# Exploring a nanobody interface with a DUF4286 protein

The target is a DUF4286 domain-containing protein from Mycobacteriaceae, possibly a single domain of the full protein.

Target sequence: MARGIIYLETRPVSPDRVDEYHKWYNDIHLAEICSVDGIVSARRFAPTDGEGPFIAIYELECDDLDAVVDRLGELGRSGKMSSLELLDMQTPPIPKVYREIGSYQK

The site spans a helix bearing Asp66, Val69, Asp70 and Leu72, a largely nonpolar loop running through Pro92, Pro93, Ile94 and Pro95, and the strand that follows at Lys96 and Val97. The binder is a 121-residue nanobody that meets this surface with its three variable loops (CDR1, CDR2 and CDR3) and part of its framework.

Starting binder: EVQLVESGGGLVKPGGSLRLSCAASGFTVSRATMAWFRQAPGKEREFVSAINIISMYFYVDSVKGRFTISRDNAKNSLYLQMNSLRAEDTAVYYCAARDAFSSPSNEFEYWGQGTLVTVSS

A model of the two together, with the target as the first chain:
Amino acid sequence: MARGIIYLETRPVSPDRVDEYHKWYNDIHLAEICSVDGIVSARRFAPTDGEGPFIAIYELECDDLDAVVDRLGELGRSGKMSSLELLDMQTPPIPKVYREIGSYQK
Amino acid sequence: EVQLVESGGGLVKPGGSLRLSCAASGFTVSRATMAWFRQAPGKEREFVSAINIISMYFYVDSVKGRFTISRDNAKNSLYLQMNSLRAEDTAVYYCAARDAFSSPSNEFEYWGQGTLVTVSS
């Protein structure tokens, strides 16, 4: 069982649609991504002293992290995901995959 | 060994269309952010379009609605359909890749040799 994350930054398509973007992301998009086997949870973050970019962190638990990436690609191609119209597509987010190499829990 | 090989460039009149191809070897295109960049004579290389590992699509404003990026995982290839071409689209077009599992970076690590697109009457 390997653990890791997918780290991704996104921005809303425009300032006047920020509330729609967060609502869609939180209520629909996170659940769509987390429907993929091996993605166990997701969290989103805003800068404490400003707006965007906004971070999504997807927690991975799987024997093979490559397989999770493959399943995400299949989901993206499937036509089953909701529209991405609320995302700023002019600044392309580049998802990055990290393997867990240490942890601490109080 | 990673290679990216572009093809499909050529001379076309304004309003015309071209389809660029990028054949990849040494990695799987579905596990990378794939992008097209272009460089006009005397200018810096600029971003055109990208598709990432979760099939999100990105376009610079100047090509939105005219260009379409796509990939074919079975052929391990990336494409750029260019419609309604304008003189300002004249450039060398480069295929680029950023593997999701390589070193963390915001920079593309693999580049093709480029294919020339000339839009002229």

All structures and binding outcomes here come from computation, not measurement. Numbering is sequential along each chain and follows no antibody scheme. Each mutant is built on, and compared with, the incumbent, meaning the best design so far.

## Y59T

The binder's Tyr59, in CDR2, only grazes target Met89 and Gln90. With the starting design as the baseline, Y59T leaves predicted affinity about level. Threonine still brushes Met89, suggesting that the ring contributes little. The start remains the incumbent.

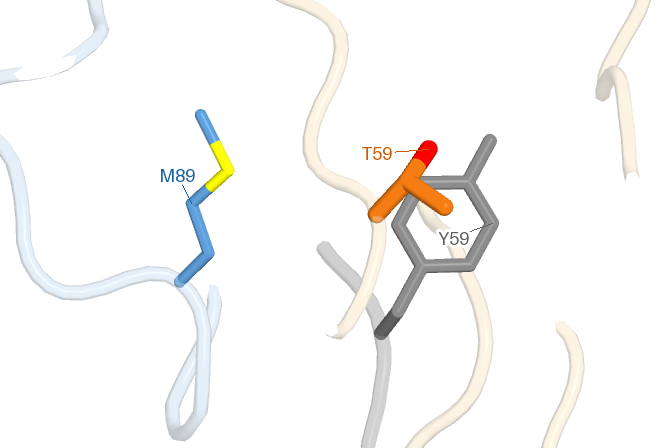
Y59T is shown with the old side chain in gray, the new one in orange and target Met89 in blue. Only one of the repeated predictions is pictured each time, with dashes for its possible hydrogen bonds; the text counts only contacts that most of the models share.

## R31K

In CDR1, Arg31 rests against target Asp66 and forms salt bridges with both Asp66 and Asp70. With R31K included, the binder is expected to track the incumbent closely. Lysine keeps the bridge to Asp66 but not to Asp70, so the latter appears dispensable. The replacement is not kept.

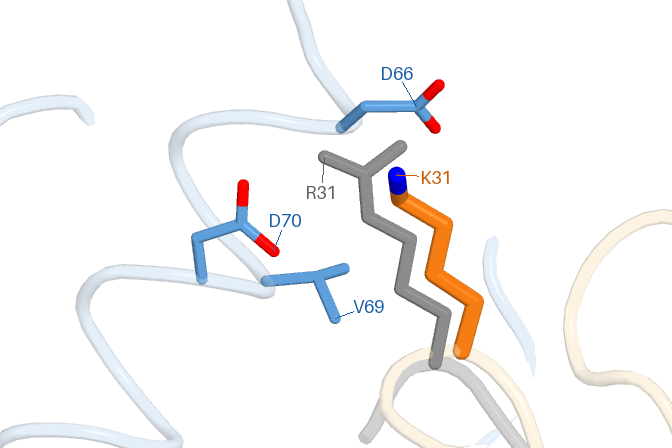
R31K is shown with target Asp66, Val69 and Asp70.

## N52D and S55I

These replacements both fall in CDR2, where Asn52 hydrogen-bonds to the backbone of target Pro93 and touches Pro95, while Ser55 lies against target Gly76. Bearing both, the binder is predicted to bind less strongly, and the pair is dropped.

The mutant cannot be placed reliably on the target. Aspartate lacks asparagine's hydrogen-bond donor, and isoleucine may crowd the helix, but either or both could be responsible.

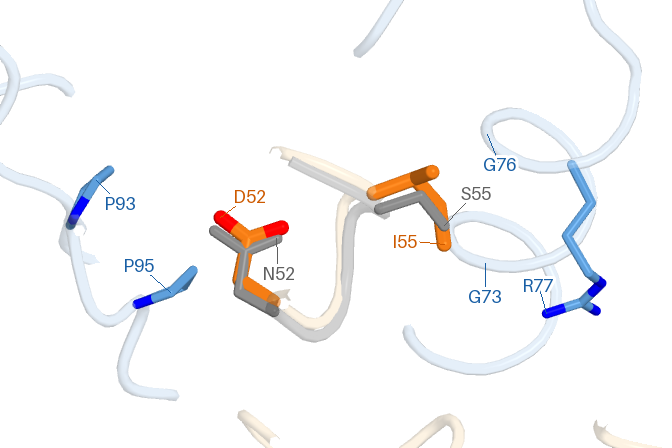
N52D and S55I are shown with target Gly73, Gly76, Arg77, Pro93 and Pro95.

## T33Y

Thr33 of CDR1 sits against target Ile94. T33Y yields a binder modelled to grip less firmly than the incumbent, so threonine stays. The bound arrangement is uncertain, though a plausible reading is that the ring needs more room than the target loop allows.

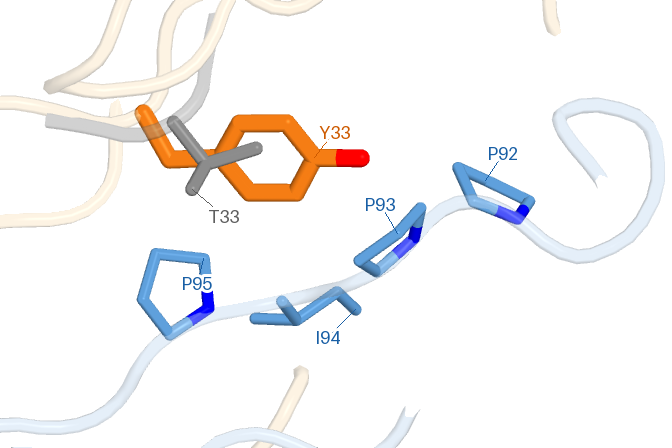
T33Y is shown with target Pro92, Pro93, Ile94 and Pro95.

## R31L and Y57T

The binder's Arg31 pairs with target Asp66 and Asp70, while Tyr57 in CDR2 just reaches target Met89. Together, R31L and Y57T produce essentially unaltered predicted binding, and neither is retained.

Leucine lies against target Asp66 and Val69, and threonine stays at the margin of Met89. Nonpolar contact may make up for the lost salt bridges, although the paired replacement prevents a clean attribution.

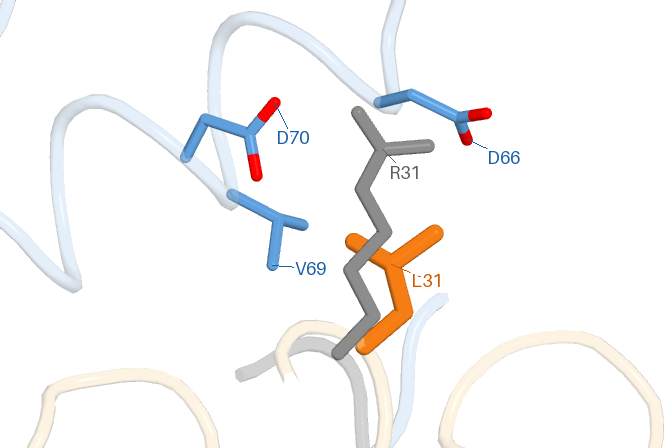
R31L is shown with target Asp66, Val69 and Asp70.

## I54F

Ile54 in CDR2 contacts target Leu72. Relative to the incumbent, I54F raises predicted affinity, and this mutant takes its place.

Phenylalanine keeps Leu72 and also reaches the target's Ile6, Leu8, Ile33, Tyr58 and Pro95. Next door, binder Ile53 gains a backbone-to-backbone hydrogen bond with target Gly73. The larger ring probably fills a hydrophobic recess that isoleucine only partly occupies.

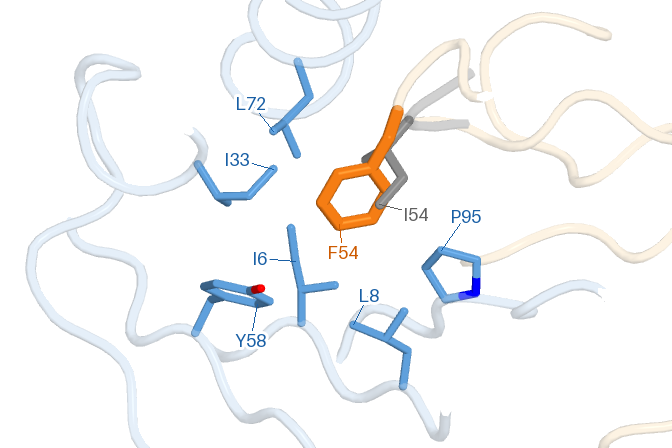
I54F is shown with target Ile6, Leu8, Ile33, Tyr58, Leu72 and Pro95.

## F58Y

The binder's Phe58, in CDR2, lies across target Leu87, Met89, Pro92 and Pro93. Carrying F58Y, the binder is expected to perform much like the incumbent. Tyrosine loses Leu87 but keeps the rest, while CDR3 rearranges its hydrogen bonds to target Lys96. Either ring seems able to cover the prolines, and phenylalanine stays.

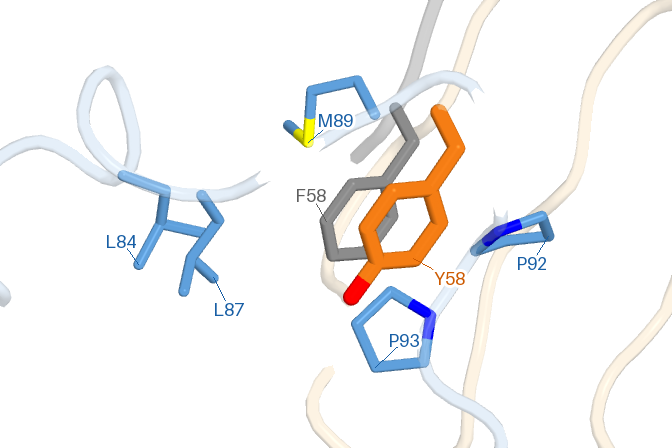
F58Y is shown with target Leu84, Leu87, Met89, Pro92 and Pro93.

## I53Y

Ile53 of CDR2 nestles against target Val69 and Pro95, with its backbone bonded to that of Gly73. With I53Y, the binder is predicted to bind far less strongly, and the replacement is discarded. No dependable model of the complex emerges. Tyrosine may simply be too large for the space between helix and loop.

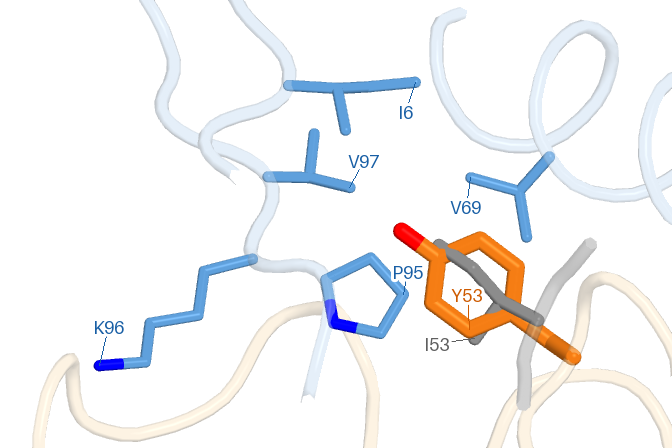
I53Y is shown with target Ile6, Val69, Pro95, Lys96 and Val97.

## Y59F

In the incumbent, Tyr59 makes only glancing contact with target Met89. Y59F gives a binder computed to hold on about as firmly, and is not adopted. Phenylalanine skims target Met89 and Gln90. Together with the threonine result, this suggests that neither hydroxyl nor ring matters much here.

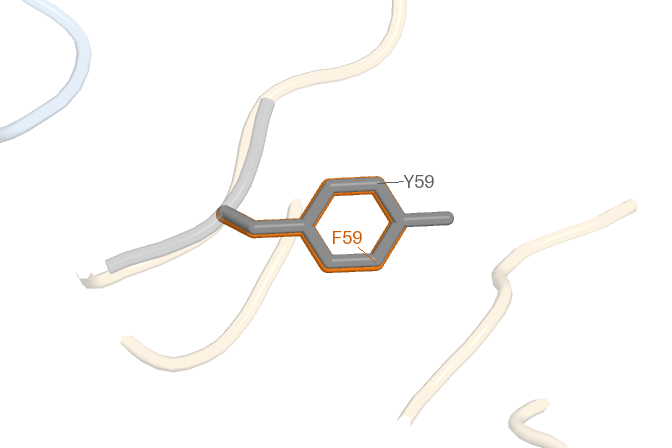
Y59F is shown with no target residue close enough to be drawn.

## A100K

In CDR3, Ala100 makes a backbone-to-backbone hydrogen bond with target Val97. What A100K produces is weaker predicted binding, so alanine stays.

That bond disappears, and lysine only brushes target Asp66 and Lys96. Other CDR3 contacts form, but CDR2 loses its hydrogen bonds to target Gly73. The long, charged side chain may pull the backbone away from the target strand and shift the wider interface.

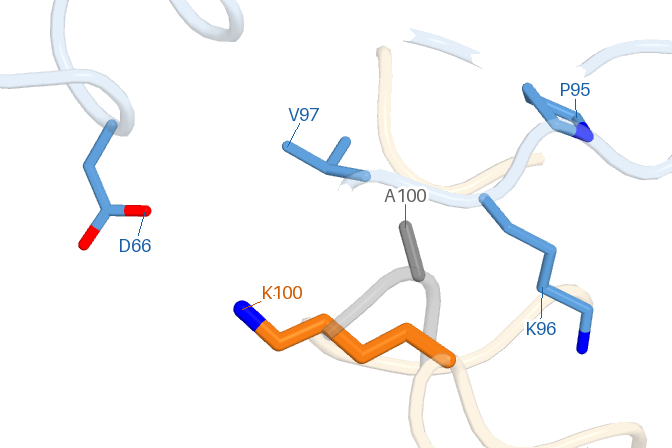
A100K is shown with target Asp66, Pro95, Lys96 and Val97.

## R31Y

In the model of the current incumbent, Arg31 no longer forms salt bridges and merely grazes target Asp66 and Val69. Against this baseline, R31Y raises computed affinity and is carried forward alongside I54F.

Tyrosine lies along target Asp66, Val69 and Asp70 and hydrogen-bonds to Asp70, although binder Ile53 loses its backbone bond to target Gly73. The likely advantage is a side chain that both covers the helix surface and offers a donor to a carboxylate.

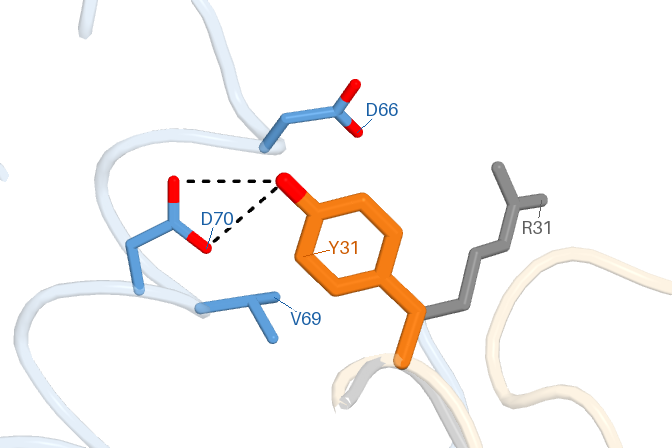
R31Y is shown with target Asp66, Val69 and Asp70.

## Y31H

The binder's Tyr31 now covers target Asp66, Val69 and Asp70 and bonds to the last. With Y31H in place, the binder is predicted to keep pace with the incumbent. Histidine retains contact with Asp66 and Val69 and the hydrogen bond to Asp70, so a smaller polar ring apparently does the same job. Tyrosine remains.

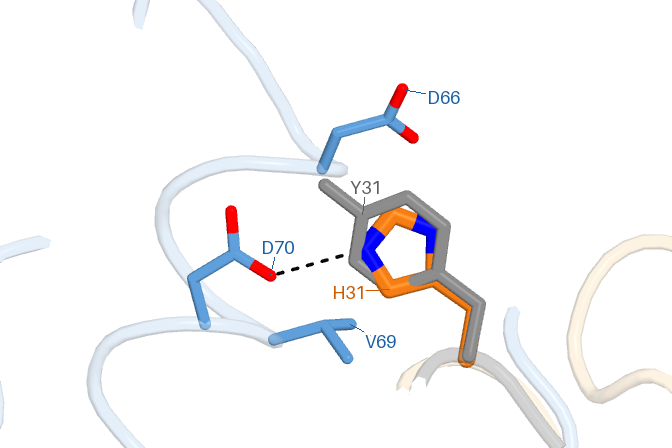
Y31H is shown with target Asp66, Val69 and Asp70.

## T33L

Binder Thr33 still touches target Ile94. Bearing T33L, the binder is modelled to bind much less strongly, and the mutant is set aside. Its position on the target is too uncertain to assign contacts. Since both leucine and tyrosine fare poorly, this spot probably needs threonine's compact shape, its particular hydroxyl placement, or both.

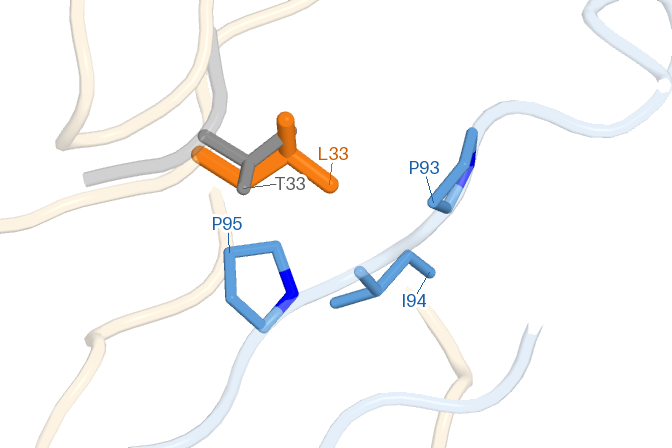
T33L is shown with target Pro93, Ile94 and Pro95.

## Y31L

This replacement exchanges the binder's Tyr31 ring, which meets target Asp66, Val69 and Asp70, for an aliphatic side chain. Y31L yields a looser predicted grip than the incumbent's and is not kept.

Leucine touches Asp66 and Val69 but cannot bond to Asp70. Binder Ser30 picks up a hydrogen bond there, apparently without making up the difference. A ring with its own donor seems preferable, consistent with histidine matching tyrosine.

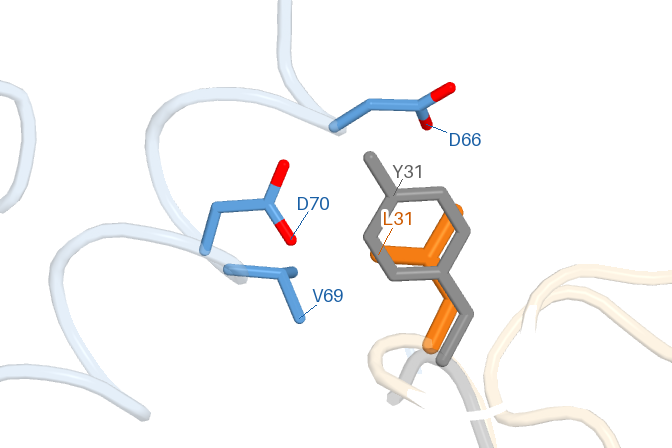
Y31L is shown with target Asp66, Val69 and Asp70.

## I53L

The binder's Ile53 contacts target Val69 and Pro95. I53L, which only moves a branch in the side chain, produces weaker computed binding, so isoleucine stays. Leucine touches the same residues, and the contacts do not clearly explain the drop. Alongside I53Y, the result suggests a position sensitive to shape.

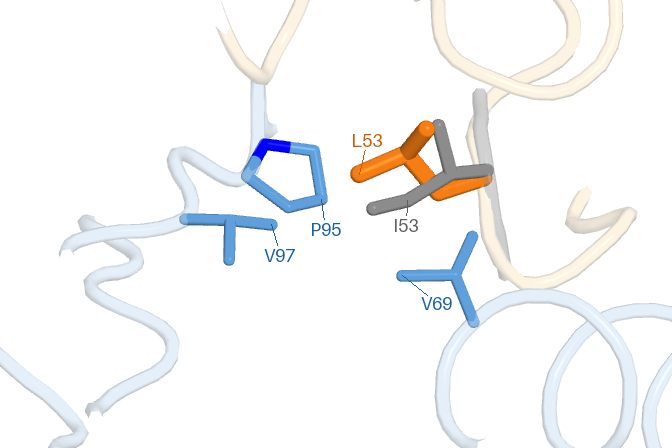
I53L is shown with target Val69, Pro95 and Val97.

## M56Q and R98V

Met56 in CDR2 rests on target Leu84, and Arg98 in CDR3 on target Ile94. Together, M56Q and R98V lift predicted affinity above the incumbent's, and both are carried forward.

Each new side chain keeps its predecessor's partner, while CDR3 loses a contact with target Tyr98 and a hydrogen bond to Lys96, so the contacts leave the gain unexplained. Removing arginine might ease repulsion from target Lys96, which it approaches in several other mutants, but neither replacement is tested alone.

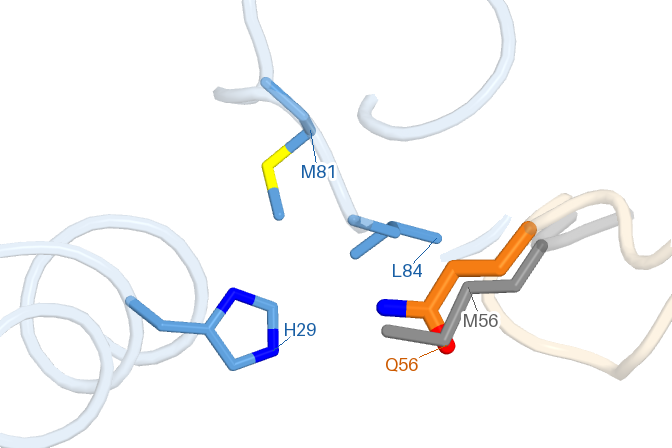
M56Q is shown with target His29, Met81 and Leu84.

## F101I

Phe101 of CDR3 lies against target Asp66, Val69 and Val97. With F101I included, the binder is expected to underperform the incumbent, and phenylalanine is retained. Isoleucine has the same partners, which leaves the cause open. A broad ring may cover the junction of helix and strand more fully.

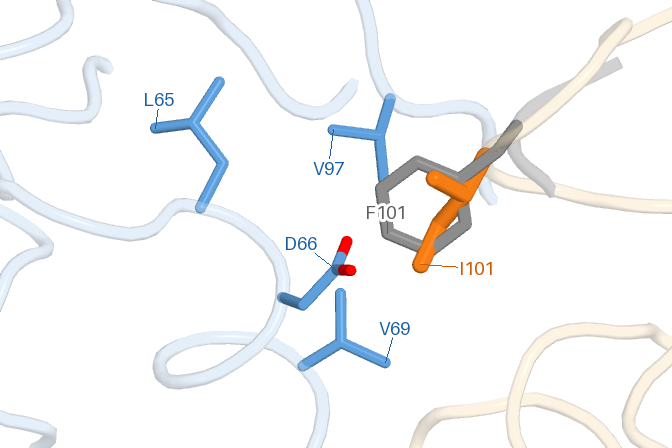
F101I is shown with target Leu65, Asp66, Val69 and Val97.

## S30K

Ser30 in CDR1 scarcely reaches target Val69. Bearing S30K, the binder binds with about the same predicted strength, and the incumbent stands. Lysine forms a salt bridge with target Asp70, and binder Ser55 gains a hydrogen bond to target Arg77. These polar contacts may do little more than repay the cost of displacing water.

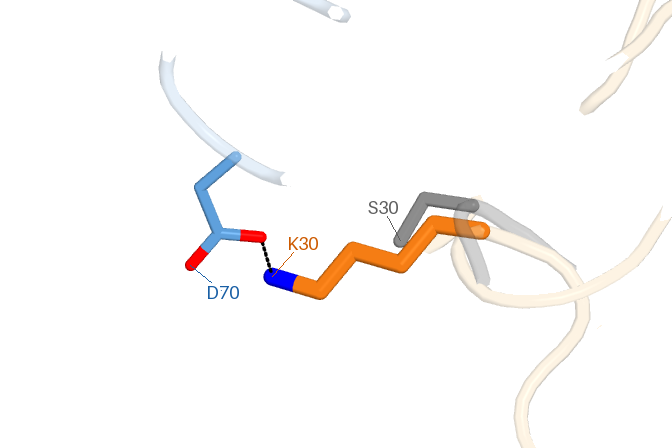
S30K is shown with target Asp70.

## The design with R31Y, I54F, M56Q and R98V

The best design overall carries these four replacements. It is predicted to bind far better than the start, and its interface is modelled with confidence.

Final binder: EVQLVESGGGLVKPGGSLRLSCAASGFTVSYATMAWFRQAPGKEREFVSAINIFSQYFYVDSVKGRFTISRDNAKNSLYLQMNSLRAEDTAVYYCAAVDAFSSPSNEFEYWGQGTLVTVSS

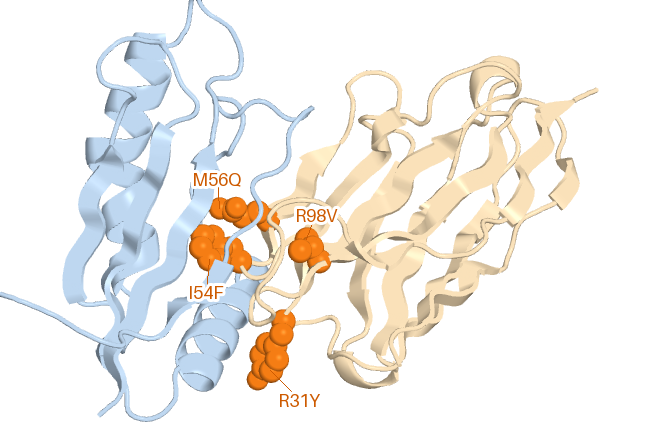
The whole final complex is shown with the target in pale blue, the binder in pale orange and the side chains that differ from the start as orange spheres.

## What this target wants from a binder

The predictions favor aromatic side chains at selected binder positions: phenylalanine at 54 for the hydrophobic recess around target Ile6, Ile33 and Leu72, and phenylalanine at 101 across target Val69 and Val97. At 31 they favor tyrosine or histidine, bonded to target Asp70, while either phenylalanine or tyrosine at 58 covers the target's prolines.

Between these rings, they favor keeping the binder's Thr33 against target Ile94, Ile53 against target Val69 and Pro95, and Ala100 paired with the target strand. Binder Gln56 and Val98 are supported only as a pair, as is the retention of Asn52 and Ser55.

The models argue against added bulk at binder positions 33 and 100, a changed shape at 53, and aliphatic substitutes for the rings at 31, 54 and 101. They show little to gain from altering peripheral position 59 or adding a salt bridge from position 30.